Side-chain swaps in a nanobody against a putative bacterial transcriptional regulator

The target, a putative bacterial transcriptional regulator or possibly one domain of it: MNHPKGRWRAEMPKRRDTVEQDNDDKPVAAERLIFAKNFRKARIAAKLSQRDVRDKTGFAQSWVSEIETGKMAITIDNMAKLAHCVDVPLWQLLVPS

The starting nanobody: EVQLVESGGGLVQAGESLRLSCAASGSVSGIARAGWYRQPPGKQREGVAAINYYGDIDYAESVKGRFAISKANAKNTVYLQMNSLRPEDTAVYYCKVRVVFDVYWGQGTQVTVSS

Here is the predicted structure of the unmutated complex.
Amino acid sequence: MNHPKGRWRAEMPKRRDTVEQDNDDKPVAAERLIFAKNFRKARIAAKLSQRDVRDKTGFAQSWVSEIETGKMAITIDNMAKLAHCVDVPLWQLLVPS
Amino acid sequence: EVQLVESGGGLVQAGESLRLSCAASGSVSGIARAGWYRQPPGKQREGVAAINYYGDIDYAESVKGRFAISKANAKNTVYLQMNSLRPEDTAVYYCKVRVVFDVYWGQGTQVTVSS
């Protein structure tokens, strides 16, 4: 599966004939998967549960779980909030380990 | 790997000060959070002070206003200034350093405060 660079979307309406669907047919960027894996590892090193992340950030535990599997798109702003939660700048979670 | 070298412990009288240092060496790529824990005689290890990458600081209530944590990023070193020491501050003090994915502990340094 090709993983082209991500592209920006201004907003995410559902797509049918007249409603745009998000990410149904698009390859996942390698950076999404790198972030997902690295955040999980950093969270575990910080001894934070996914519930602890919810308590610190306001993100739902289920959303955190989906982000950590790499199955869900995430904005740069939300990645930065998660990185801050584990005490690191975002760029450190985007380096393949 | 990362090695931690603690220094600055010793025996002092109540009311005196000590400054602990913890220098991280080896393959250090950046400290996410560093801090100090202590284990008083016969008690469990407890948190004392911590500082993160962004400069956010946490203190245990029992040391607030008396202890000050700081860091020197260029030296990968964390300091604990301990003022107005009391006999109940007597403990082995441990440095803890978390990098992005790993946690390291120092061997500990004894601080003894006599009345």
């Amino acid at each position: 599966m090709n993983h082209p660079k991500g592209r920006w979307r201004a907003e995410m309406p559902k797509r049918r004939d007249t409603v745009e669907q998000d990410n149904d047919d698009k390859p996942v960027a390698a950076e999404r998967l790198i972030f997902a894996k690295n955040f999980r590892k950093a969270r575990i090193a910080a001894k934070l549960s996914q519930r602890d992340v919810r308590d610190k950030t306001g993100f739902a535990q289920s959303w955190v779980s989906e982000i950590e599997t790499g199955k869900m798109a995430i904005t740069i702003d939300n990645m930065a909030k998660l990185a801050h939660c584990v005490d690191v700048p975002l760029w450190q979670l985007l380096v393949p380990s | 790997e990362v090695q931690l070298v603690e220094s600055g412990g010793g025996l002092v009288q109540a009311g005196e000060s000590l400054r602990l240092s913890c220098a991280a060496s080896g393959s250090v790529s950046g400290i996410a959070r560093a801090g100090w824990y202590r284990q008083p005689p016969g008690k469990q290890r407890e948190g004392v002070a911590a500082i993160n990458y962004y400069g956010d600081i946490d203190y245990a209530e029992s040391v607030k206003g008396r202890f000050a944590i700081s860091k020197a990023n260029a030296k990968n070193t964390v300091y604990l200034q301990m003022n107005s020491l009391r006999p109940e501050d007597t403990a082995v003090y441990y440095c803890k350093v978390r990098v992005v994915f790993d946690v390291y502990w120092g061997q500990g340094t004894q601080v003894t405060v006599s009345s």

The site combined helical target residues (Asn38, Lys41, Ala42, Ala45, Ala46, His84, Val86 and Trp91 to Leu93) with a loop of Asp87, Val88 and Pro89. The nanobody's CDR1 and CDR2 faced that loop, while CDR3 also reached the helix spanning Asn38 to Ala46. Nanobody numbering is sequential along the chain.

All structures and binding effects here were computed, and none was measured in a laboratory. Each candidate was built from, and compared with, the best design so far, called the incumbent.

The first candidate swapped Asn52 to Thr and Tyr54 to Ile in CDR2, and it ranked far worse. Asn52 had hydrogen bonded to target Asp87, while Tyr54 had rested against target His84 and Asp87 and bonded to the Val88 backbone. No reliable binding mode emerged. Either shorter side chain may have fallen short of those partners.

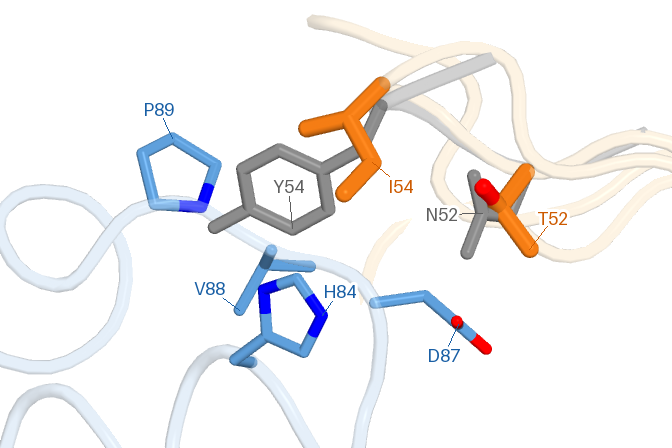
Asn52 to Thr and Tyr54 to Ile, overlaid on the earlier pose near His84 and Asp87 to Pro89, with old side chains gray, new ones orange and target residues blue. Here and below, any dashes link polar atoms that lie close in one sampled model; the description keeps to bonds found in a majority of the models.

With Arg98 to Asn in CDR3, computed binding went down sharply. The arginine had lain along target Ala45 and Ala46, hydrogen bonded to the Val86 backbone and formed a salt bridge with Asp87. Short, neutral asparagine presumably could not replace that, and its complex could not be modelled with confidence.

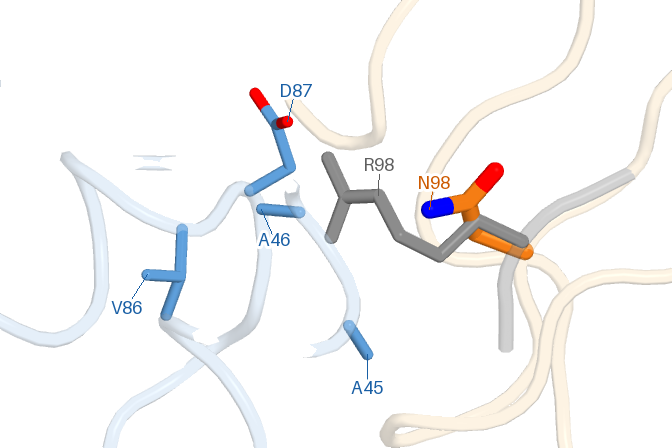
Arg98 to Asn, overlaid on the earlier pose beside target Ala45, Ala46, Val86 and Asp87.

Tyr54 to Lys ranked worse. The ring's contacts with target His84 and Asp87 gave way to an uncertain placement. A positive charge near Asp87 apparently did not compensate for losing a flat aromatic surface.

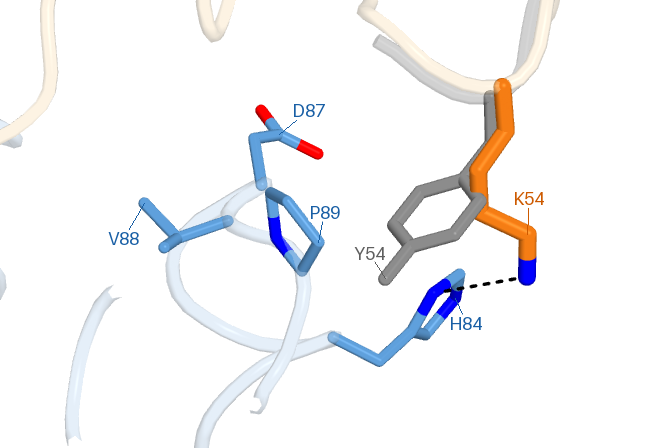
Tyr54 to Lys with target His84, Asp87, Val88 and Pro89.

Val100 to Tyr in CDR3 was predicted to destabilize the complex severely. Valine had nestled against target Val88 and Gln92, and the tyrosine version had no dependable docking position. The ring was probably too bulky for that space.

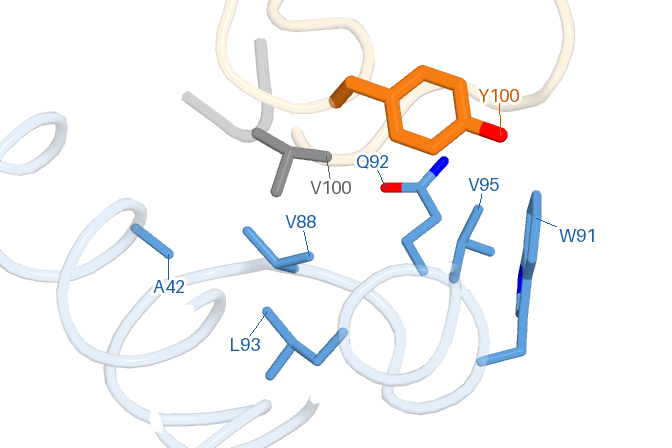
Val100 to Tyr among target Ala42, Val88, Trp91, Gln92 and Leu93.

Next door, Phe101 to Leu had a strongly negative predicted effect. The phenyl ring had covered target Asn38, Lys41 and Ala42, and without it the binding mode was unresolved. Leucine is also hydrophobic, so this helix face seemed to need the ring's breadth or shape.

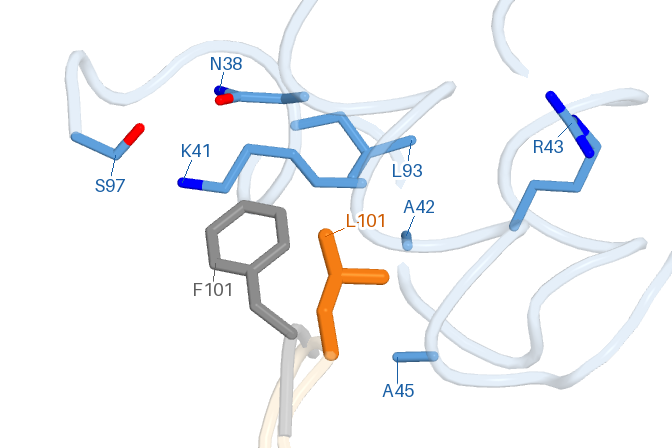
Phe101 to Leu, overlaid on the earlier pose near target Asn38, Lys41 and Ala42.

Tyr54 to Phe together with Val100 to Thr ranked better and became the incumbent. Phe54 gave up the hydrogen bond to the target's Val88 backbone but lay against His84, Asp87, Val88 and Pro89. Thr100, about the size of valine, stayed against Val88 and hydrogen bonded to Gln92. Either the broader ring contact or the new bond could have helped.

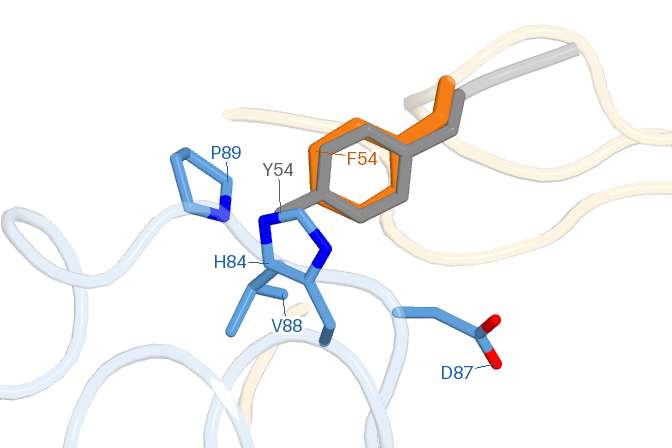
Tyr54 to Phe with target His84, Asp87, Val88 and Pro89.

Ala32 to Thr in CDR1, paired with Phe101 to Tyr, was computed to be highly unfavorable. Ala32 had touched target Asp87, and in this incumbent Phe101 had reached Leu93 as well as Asn38, Lys41 and Ala42. The candidate could not be placed reliably. Both swaps added bulk and a hydroxyl at contact points, so either might have crowded the interface.

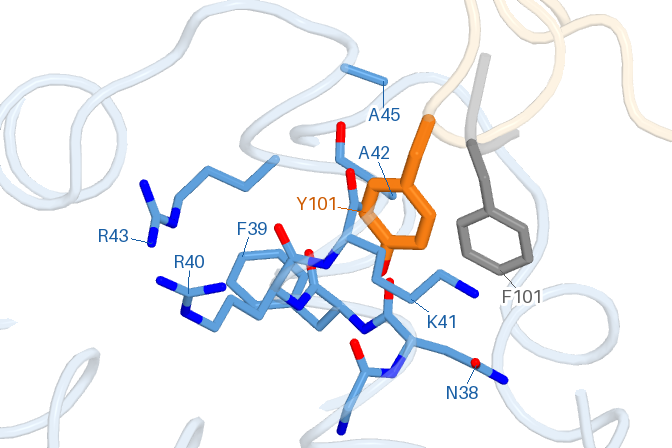
Phe101 to Tyr, overlaid on the earlier pose along target Lys37 to Arg43 and Ala45.

Arg98 to Lys ranked far worse. No trustworthy model replaced arginine's links to target Ala45, Ala46, Val86 and Asp87, even though the charge was kept. Together with the asparagine result, this suggested a need for the long reach and branched guanidinium group, which can bond to a backbone carbonyl and a carboxylate at once.

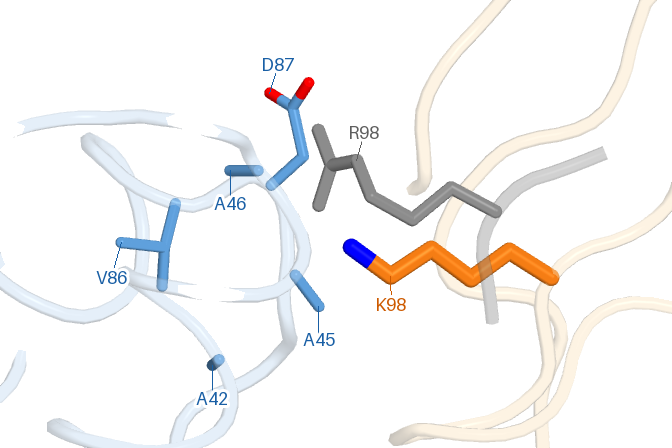
Arg98 to Lys with target Ala42, Ala45, Ala46, Val86 and Asp87.

For Gly55 to Asp in CDR2 with Thr100 to Ile, computed binding went up, and both swaps were carried forward. Ile100 lost the hydrogen bond to target Gln92 but made nonpolar contact with Val88, Gln92 and Leu93, and nanobody Arg33 now leaned against Asp87. Neither residue at position 55 touched the target consistently. Fuller hydrophobic packing was a plausible explanation, though an indirect contribution from Asp55 could not be excluded.

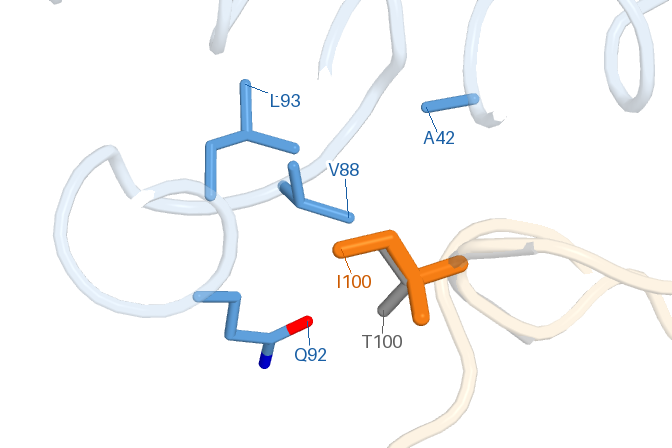
Thr100 to Ile with target Ala42, Val88, Gln92 and Leu93.

The predicted effect of Arg33 to His with Tyr53 to His was strongly negative. Arg33 had been against target Asp87 and Tyr53 against Pro89, and the new complex had no well-defined arrangement. Histidine is shorter and usually uncharged, so it may have served less well beside the acid, over the proline, or both.

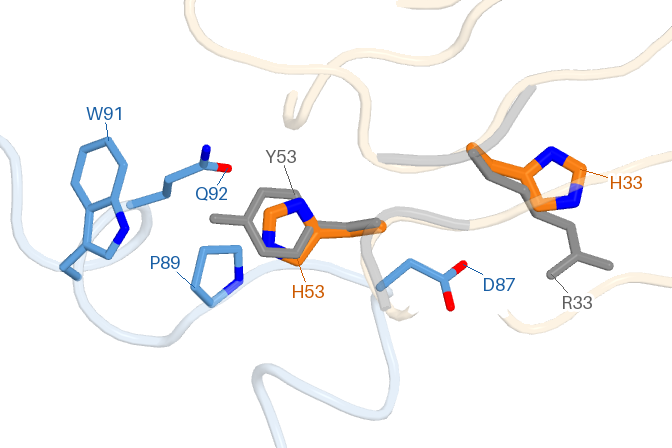
Arg33 to His and Tyr53 to His near target Asp87, Pro89, Trp91 and Gln92.

Tyr53 to Leu combined with Phe54 to Tyr ranked far worse. Both original rings had touched target Pro89, with Phe54 also covering His84, Asp87 and Val88, and the candidate lacked a credible binding mode. Since the starting design had accommodated Tyr54, suspicion fell on losing the ring at 53, but that swap was not tested alone.

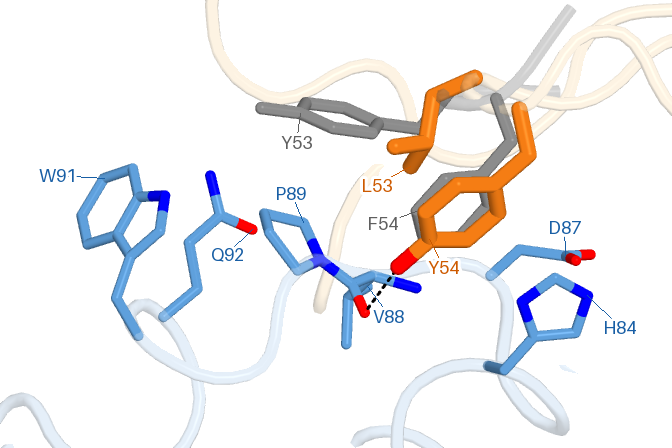
Tyr53 to Leu and Phe54 to Tyr near target His84, Asp87, Val88 and Pro89.

Val103 to Ala in CDR3 was computed to be favorable, giving a new incumbent. Valine had only grazed target Ala45, and alanine made no lasting contact. The contacts did not explain the gain.

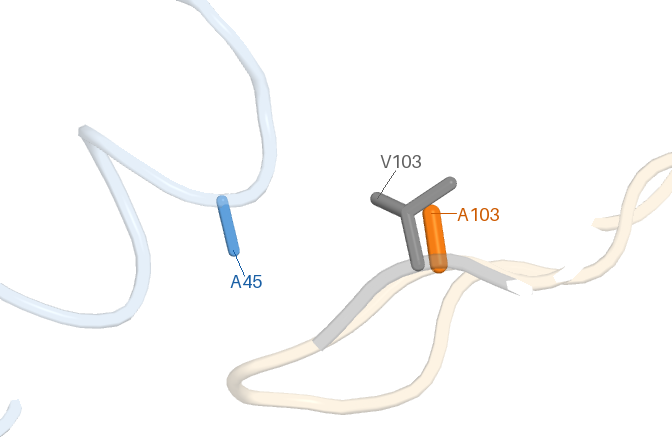
Val103 to Ala beside target Ala45.

Arg33 to Tyr with Phe54 to Tyr sent computed binding steeply down. Both residues had bordered target Asp87, with Phe54 extending over its neighbors, and the model could no longer position the nanobody convincingly. Replacing a flexible cation with a rigid ring beside the acid may have been costly, although the added hydroxyl at 54 could have contributed.

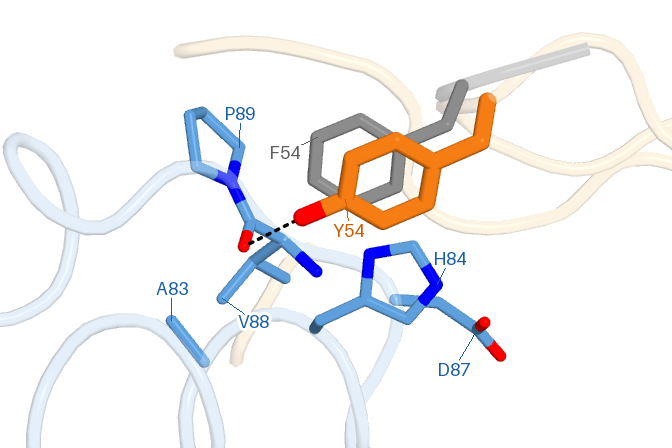
Phe54 to Tyr with target Ala83, His84, Asp87, Val88 and Pro89.

Phe54 to Tyr with Ile100 to Val, restoring both starting residues, ranked worse. Tyr54 regained its hydrogen bond to the target's Val88 backbone but lost Pro89, while Val100 kept Val88 and Gln92 but lost Leu93. Nanobody Arg98 also lost its packing against Asp87. The restored bond apparently did not offset the reduced contact, though the two swaps could not be separated.

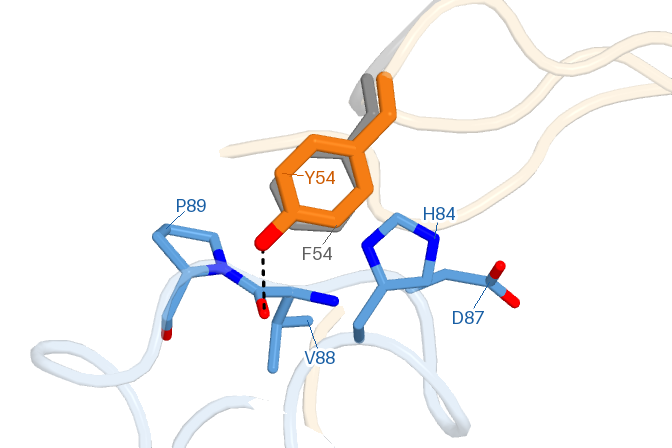
Phe54 to Tyr with target His84, Asp87, Val88 and Pro89.

Phe54 to Leu plus Phe101 to Gln was predicted to destabilize the complex greatly. One ring had covered target His84 and the loop, the other Asn38, Lys41 and Ala42, and without them no clear docking arrangement remained. This fit the earlier losses with nonaromatic residues at either position.

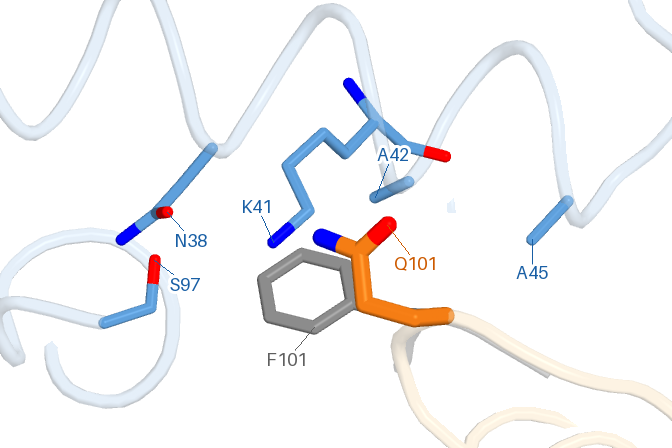
Phe101 to Gln, overlaid on the earlier pose near target Asn38, Lys41, Ala42 and Ala45.

Ser29 to Glu in CDR1 ranked about the same, and the incumbent was kept. Neither side chain engaged the target steadily, which probably explained why the added charge mattered so little.

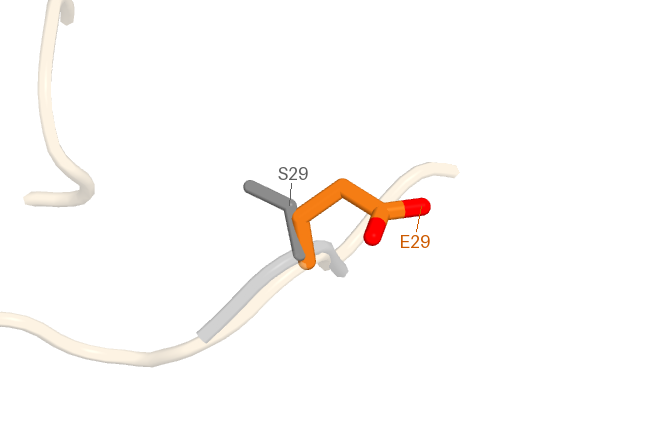
Ser29 to Glu, with no target residue close enough to be drawn.

The best design overall carried Tyr54 to Phe, Gly55 to Asp, Val100 to Ile and Val103 to Ala. It ranked far better than the start, with moderate confidence in its predicted interface.

Its sequence: EVQLVESGGGLVQAGESLRLSCAASGSVSGIARAGWYRQPPGKQREGVAAINYFDDIDYAESVKGRFAISKANAKNTVYLQMNSLRPEDTAVYYCKVRVIFDAYWGQGTQVTVSS

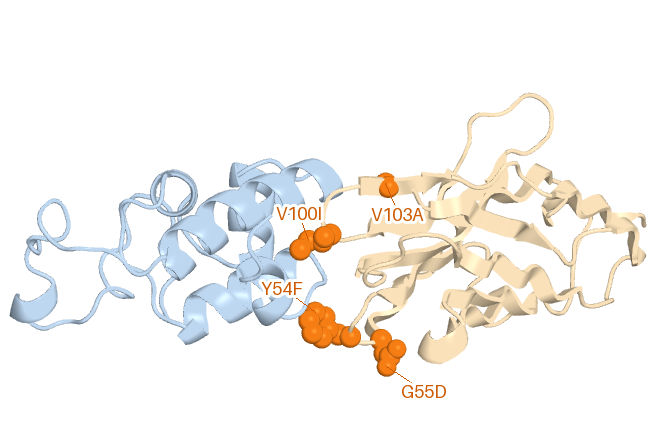
The final complex, with the target pale blue, the nanobody pale orange and side chains that differ from the start as orange spheres.

Against this target, the predictions favored surrounding Asp87 while covering the nonpolar surfaces on either side. Nanobody Arg98 supplied the salt bridge and a bond to the Val86 backbone, and neither lysine nor asparagine could stand in. Asn52 hydrogen bonded to Asp87, with Ala32 and Arg33 alongside, and Tyr53 lay against Pro89. These four were only changed in pairs of swaps, so the case for keeping each was less direct.

The predictions also favored phenylalanine at nanobody position 54, over target His84 and the loop, and at 101, over Asn38, Lys41 and Ala42. Position 100 suited a compact branched side chain, with isoleucine reaching Leu93 in the best design. Alanine was preferred to valine at 103, while the role of Asp55 remained uncertain. The changes to avoid were nonaromatic residues at 54 or 101, a bulky ring at 100, and giving up the arginine at 98.